Researcher: The target is an N-acetyltransferase from Actinomycetes, possibly just one domain. What is the site like?

Modeller: It is mostly strands and adjoining loops, with both charged and nonpolar side chains. Every structure and outcome here is a computed prediction, not a laboratory measurement.

Researcher: The target sequence is: MEPSSRASGVRLLHDDDRDRYVALDGDEVVGVLYYGDEPSEEPTVRDLRSTVVAPERNGEGIGSTLVRFALDDVRRRGLMARPTCWFVRGWIQRHRVYADLLAEPSRERTQADPDDERNETL

The starting nanobody, numbered sequentially rather than by an antibody scheme, is: QVQLVESGGGLVQVGGSLRLSCVVSGSIPPFDIIGWYRQAPGKRREMVADITNSGRTRYAGSVKGRFTISRDNAKKTSYLQMNNVKPEDTGVYYCRLDTLKPYWGQGTQVTVSS

Backbone model:
Amino acid sequence: MEPSSRASGVRLLHDDDRDRYVALDGDEVVGVLYYGDEPSEEPTVRDLRSTVVAPERNGEGIGSTLVRFALDDVRRRGLMARPTCWFVRGWIQRHRVYADLLAEPSRERTQADPDDERNETL
Amino acid sequence: QVQLVESGGGLVQVGGSLRLSCVVSGSIPPFDIIGWYRQAPGKRREMVADITNSGRTRYAGSVKGRFTISRDNAKKTSYLQMNNVKPEDTGVYYCRLDTLKPYWGQGTQVTVSS
Repeated sequence: MEPSSRASGVRLLHDDDRDRYVALDGDEVVGVLYYGDEPSEEPTVRDLRSTVVAPERNGEGIGSTLVRFALDDVRRRGLMARPTCWFVRGWIQRHRVYADLLAEPSRERTQADPDDERNETL
Repeated sequence: QVQLVESGGGLVQVGGSLRLSCVVSGSIPPFDIIGWYRQAPGKRREMVADITNSGRTRYAGSVKGRFTISRDNAKKTSYLQMNNVKPEDTGVYYCRLDTLKPYWGQGTQVTVSS
């Protein structure tokens, strides 16, 4: 089922051409989860790199909804996930039913900029 | 307090080249998409090219093979290299920063003369 609305009445979509999952309130983008695919790995790993939510919408569950949407899409497509984003990593720790999607850490890859993790209350 | 300043527009002869620049200032999220749009008189603003923070590019069919978008993340600058320009390329070129919400520059005029 394609979710059309979740927390705070937002609609979710996969902006595949721009490597992101997007939360919309009407025509306004209120949250984005950016990723990058690593096709040289088998299966392909989707590196979930950054979660950003409009500051005035923090605490409404938009970030959690985006992460769930992304992980459900990863599973549906037969991919694996890498939680480079700290928010995604913490979310999966709290929702272990998604742990089977985790790829082995990319060796020596640096963690995303700590600023990504300022959205803990997403 | 995000600001976009385009430069490099002007008059260019058909078949010639021109390089546009867009400097972004202010505090922006870690990931963004920088795009170039154009508007000819009496027409709608249309996408020309965009580039993600990681360097993935996309082009309108009318400019593919002639225009090249690039970015320098350290300088917070995007470039649009316009080669083999045609009269149809005449218009105001706008830089767009696409984060949670779009930000637009003021535009720079490009006029292709024969």

What about tyrosine in place of its Arg58 (CDR2), with phenylalanine in place of Leu100 (CDR3)?

Modeller: The starting design is the incumbent, our best so far, but its placement is uncertain, so its residues have no dependable contacts. This mutant is predicted to bind more weakly, and is also unreliably placed.

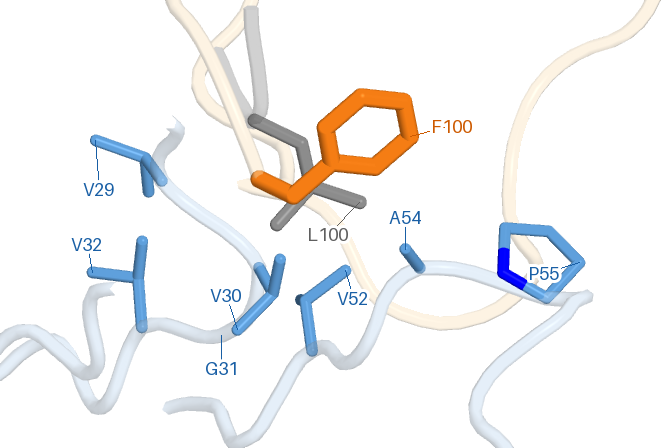
Phenylalanine (orange) in place of Leu100 (gray), with target residues in blue, including Val30 and Val32. In every panel, a dashed line is a polar contact in that particular model; some don't hold up in repeat predictions, and the text doesn't count them.

Researcher: Tyrosine in place of Pro30 (CDR1), with glycine in place of Arg58?

Modeller: Predicted binding is weaker. Both could loosen the backbone, but no trustworthy pose shows that.

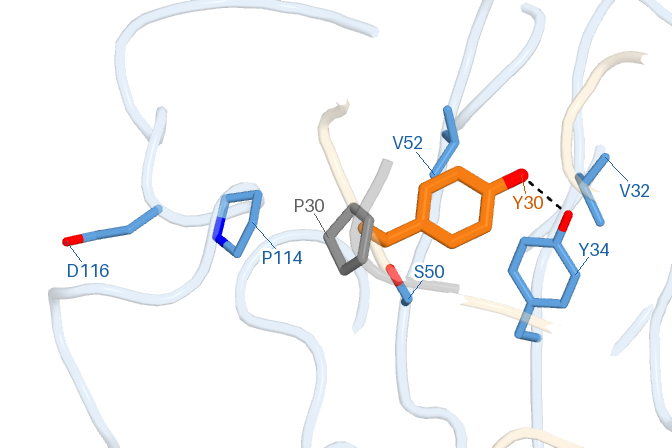
Tyrosine in place of Pro30, with target Val32, Tyr34 and Ser50.

Researcher: Glutamate in place of Asp50 (CDR2), with glutamine in place of Leu100?

Modeller: The pair is expected to bind more weakly, with no dependable contacts to explain why.

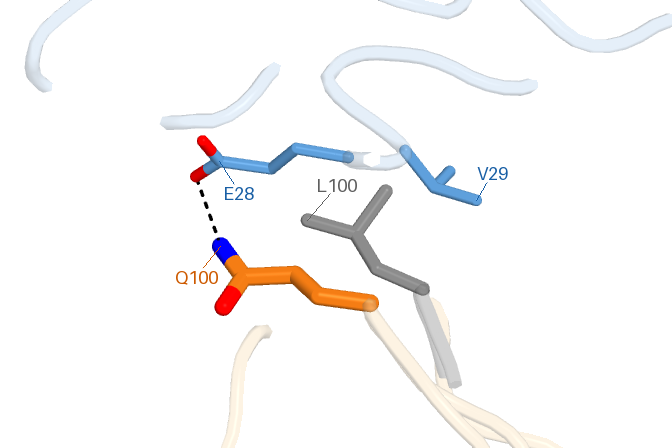
Glutamine in place of Leu100, with target Glu28 and Val29, the old binder overlaid on the new pose.

Researcher: Asparagine in place of Arg58, and serine in place of Leu100?

Modeller: That is predicted to bind more weakly. It sheds both charge and nonpolar surface, but placement stays uncertain.

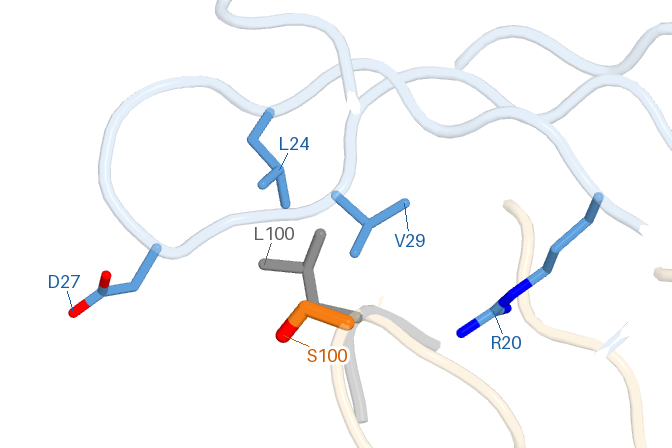
Serine in place of Leu100, with target Arg20, Leu24 and Val29, the old binder overlaid on the new pose.

Researcher: Just aspartate in place of Phe31, in CDR1?

Modeller: Predicted binding is about the same, and the pose is still unresolved. The incumbent stays.

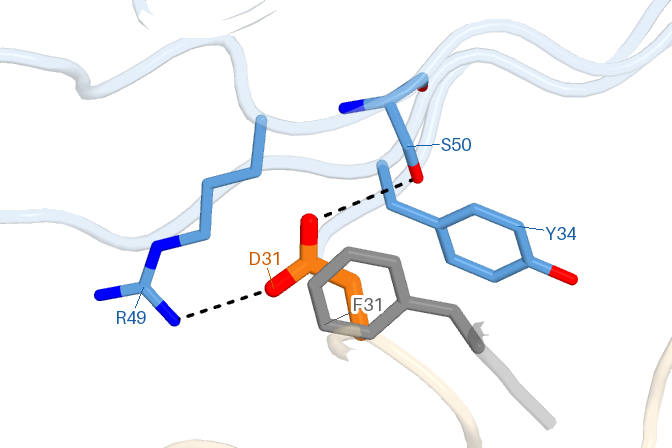
Aspartate in place of Phe31, with target Tyr34, Arg49 and Ser50.

Researcher: Valine in place of Leu100?

Modeller: It makes little difference to predicted binding. A smaller nonpolar side chain seems tolerated, though its contacts are unknown.

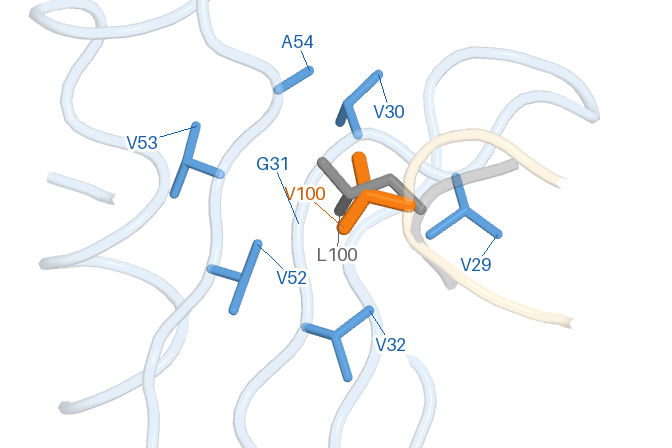
Valine in place of Leu100, with target Val30, Val32 and Val52.

Researcher: Glutamine in place of Arg58, with threonine in place of Leu100?

Modeller: The prediction is weaker binding, without a firm pose. Either substitution could be responsible.

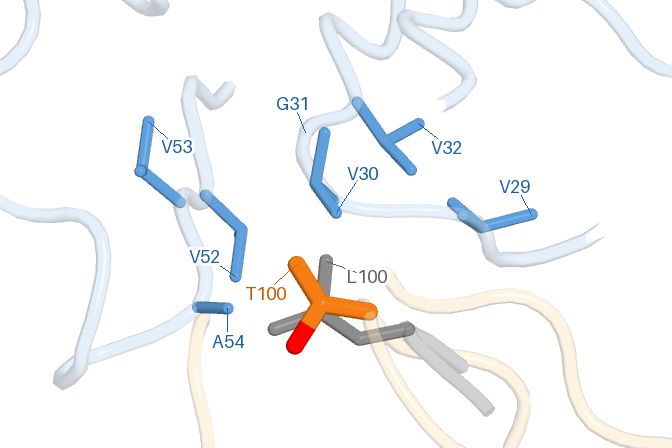
Threonine in place of Leu100, with target Val30, Val32 and Ala54.

Researcher: Aspartate in place of Phe31, plus lysine in place of Arg58?

Modeller: This mutant is predicted to bind more weakly. Asp31 alone changes little, which points to Lys58 despite its conserved charge, though no reliable pose reveals why.

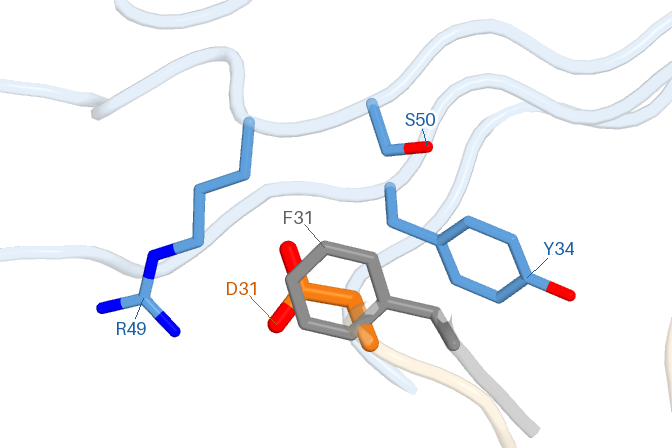
Aspartate in place of Phe31, with target Tyr34, Arg49 and Ser50.

Researcher: Proline in place of Ile33 (CDR1), with arginine in place of Leu100?

Modeller: Binding is expected to weaken. Proline restricts the backbone and arginine adds charge, but the uncertain placement implicates neither.

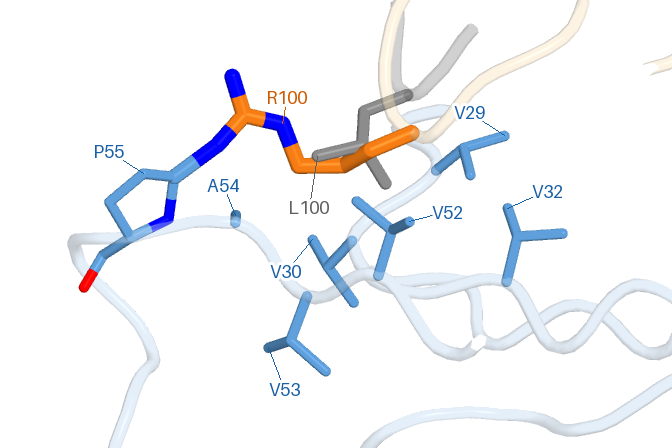
Arginine in place of Leu100, with target Val29, Val32 and Val52.

Researcher: Valine in place of Phe31, with glutamine in place of Arg58?

Modeller: Together they are predicted to bind more weakly, and the pose remains too doubtful to interpret.

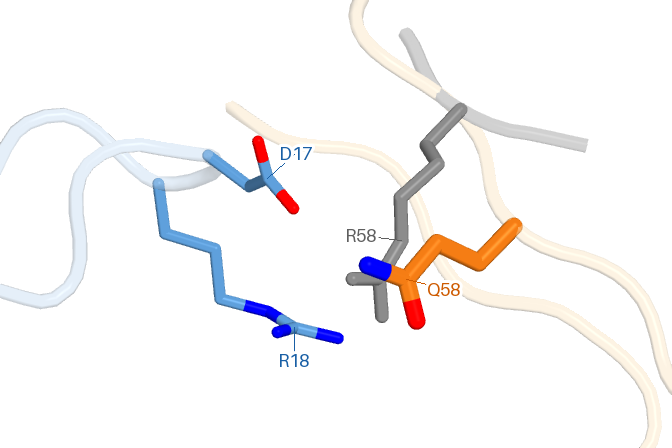
Glutamine in place of Arg58, with target Asp17 and Arg18.

Researcher: Leucine in place of Phe31, with threonine in place of Arg58?

Modeller: Modelled binding weakens, again without a settled pose. Every mutant so far lacking Arg58 fares worse, though each carries another substitution.

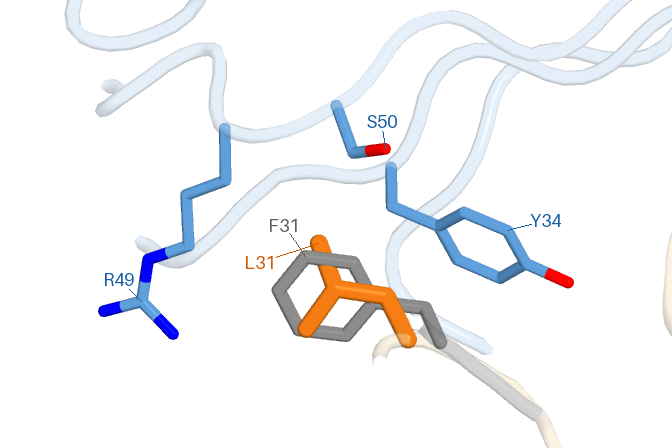
Leucine in place of Phe31, with target Tyr34, Arg49 and Ser50.

Researcher: Asparagine in place of Asp32 (CDR1), with lysine in place of Arg56 (CDR2)?

Modeller: Neither original residue has a dependable partner. The mutant is predicted to bind more tightly and becomes the incumbent, now with a credible pose. Lys56 lies against target Asp19 in a salt bridge, while Asn32 only grazes target Tyr34. The charge pair may help, but so might removing the acid at 32.

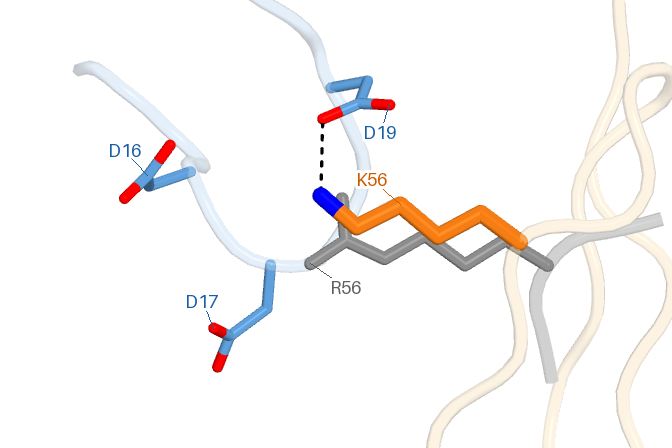
Lysine in place of Arg56, with target Asp16, Asp17 and Asp19.

Researcher: Phenylalanine in place of Ile33?

Modeller: Ile33 rests against target Arg18 and Arg20. The mutant is predicted to bind more weakly, and the pose turns uncertain. The ring may be too bulky beside those arginines.

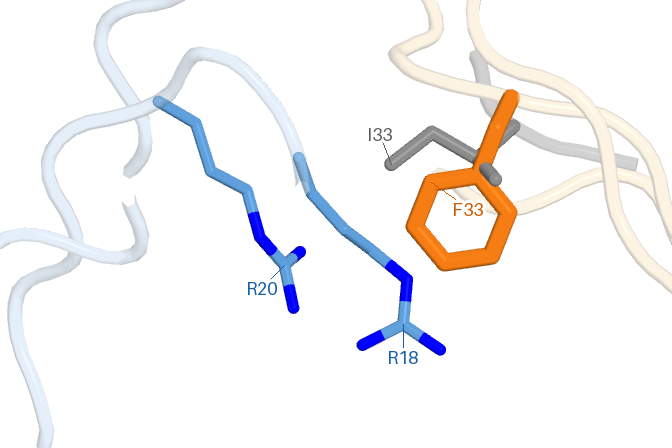
Phenylalanine in place of Ile33, with target Arg18 and Arg20.

Researcher: Valine in place of Thr99, in CDR3?

Modeller: Thr99 only brushes target Arg20 and Tyr34. Predicted binding tightens, making this the incumbent. Val99 brushes those and target Val32, while binder Ile33 gains contact with Tyr34, and Leu100 with target Val30 and Val32. Trading a hydroxyl for a methyl may let the loop settle onto this nonpolar patch.

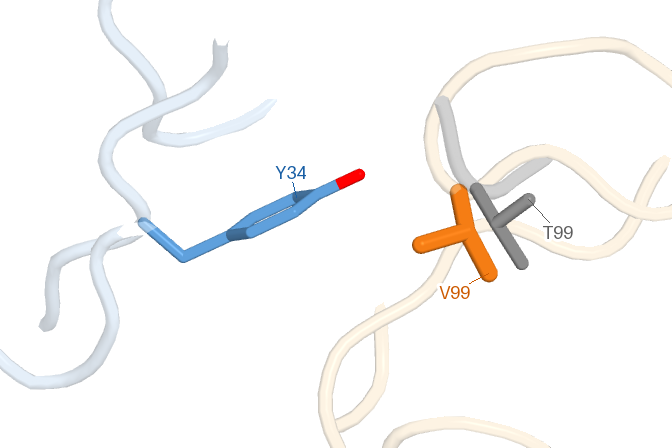
Valine in place of Thr99, with target Tyr34.

Researcher: Methionine in place of Asp98 (CDR3), with tyrosine in place of Val99?

Modeller: Asp98 grazes target Tyr34, and Val99 has the light contacts just described. This mutant is predicted to bind far more weakly. Met98 skims target Arg20 and Tyr34, while Tyr99 meets target Val52 and makes a backbone hydrogen bond to Tyr34. Those contacts don't explain the loss; the missing acid or added bulk might.

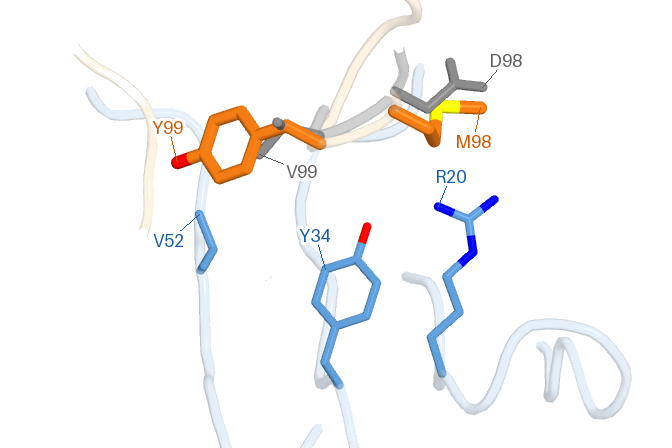
Methionine in place of Asp98 and tyrosine in place of Val99, with target Arg20, Tyr34 and Val52.

Researcher: Methionine in place of Phe31, with lysine in place of Arg58?

Modeller: Phe31 lies against target Tyr34, Arg49 and Ser50. Arg58 contacts target Asp17, close to the like-charged target Arg18. Predicted binding hardly changes, so the incumbent stays. Met31 keeps the same neighbours, and Lys58 forms a salt bridge with Asp17 but remains near Arg18, perhaps leaving the balance similar.

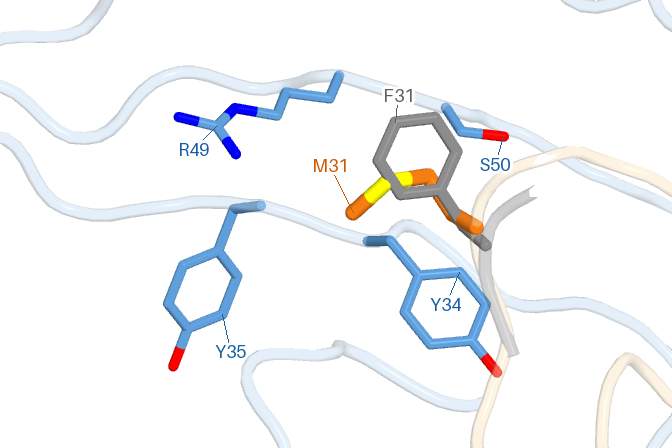
Methionine in place of Phe31, with target Tyr34, Arg49 and Ser50.

Researcher: Alanine in place of Asp98?

Modeller: Asp98 has just its slight contact with target Tyr34. The mutant is expected to bind more weakly. Alanine keeps that contact, so the lost negative charge may matter, given the target's arginines.

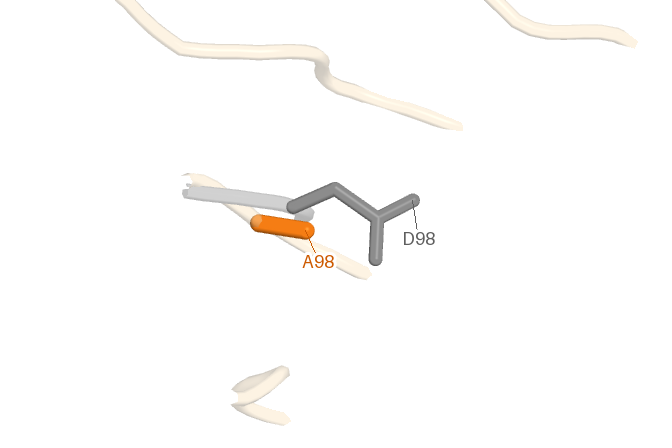
Alanine in place of Asp98, with no target residue near enough to draw.

Researcher: Aspartate in place of Phe31, with glutamate in place of Asp98?

Modeller: Phe31 sits against target Tyr34, Arg49 and Ser50, and Asp98 skims Tyr34. The pair is predicted to bind more tightly and becomes the incumbent. Asp31 still touches Tyr34, forms a salt bridge with Arg49 and hydrogen-bonds to Ser50. Glu98 forms a salt bridge with target Arg20, plausibly through its longer reach. Glu98 and Val99 both gain backbone hydrogen bonds to Tyr34, while Leu100 loses contact with target Val52. Asp31 alone makes little difference in the starting design, so it may need this background, or Glu98 may supply the gain.

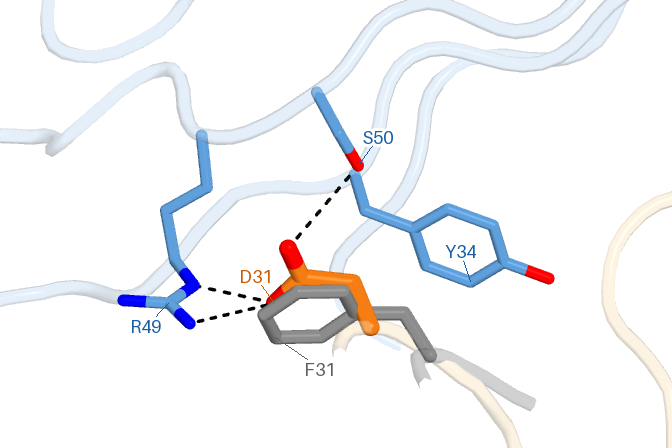
Aspartate in place of Phe31, with target Tyr34, Arg49 and Ser50.

Researcher: Which design is best overall?

Modeller: That last one, carrying Asp31, Asn32, Lys56, Glu98 and Val99. It is predicted to bind far more tightly than the start, with a confidently modelled interface: QVQLVESGGGLVQVGGSLRLSCVVSGSIPPDNIIGWYRQAPGKRREMVADITNSGKTRYAGSVKGRFTISRDNAKKTSYLQMNNVKPEDTGVYYCRLEVLKPYWGQGTQVTVSS

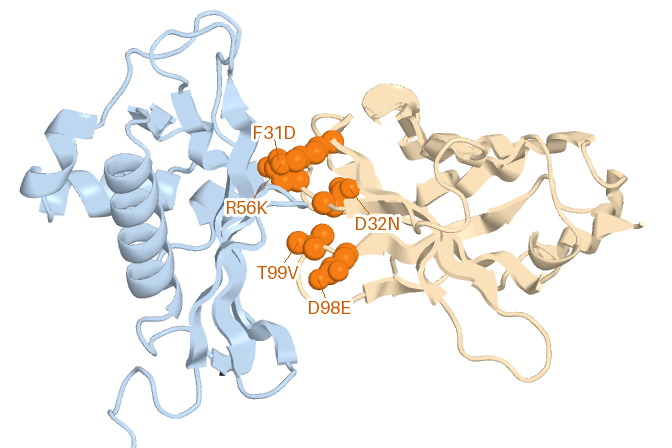
The final complex, target pale blue and binder pale orange, with side chains that differ from the start as orange spheres.

Researcher: So what does this target want from a binder?

Modeller: The predictions favor matched charges around a nonpolar patch. Binder acids at 31, 50 and 98 pair with target Arg49, Arg18 and Arg20, respectively. Binder Lys56 pairs with target Asp19, and Lys101 with target Glu28 and Glu56. Some of these are supported only by the pose, since their contributions are never isolated.

Moderately sized nonpolar side chains suit the rest. Binder Ile33 lies against target Arg18, Arg20 and Tyr34, Val99 meets target Val52, and Leu100 covers target Val29 through Val32 and Ala54. Backbone hydrogen bonds from 98 and 99 engage target Tyr34.

The predictions disfavor phenylalanine at 33 and losing the acid at 98, especially alongside tyrosine at 99. More tentatively, because the evidence comes from paired substitutions with uncertain poses, they disfavor polar or aromatic residues at 100 and uncharged ones at 58. Even so, binder Arg58 and Arg96 both sit near target Arg18, so further positive charge there looks risky.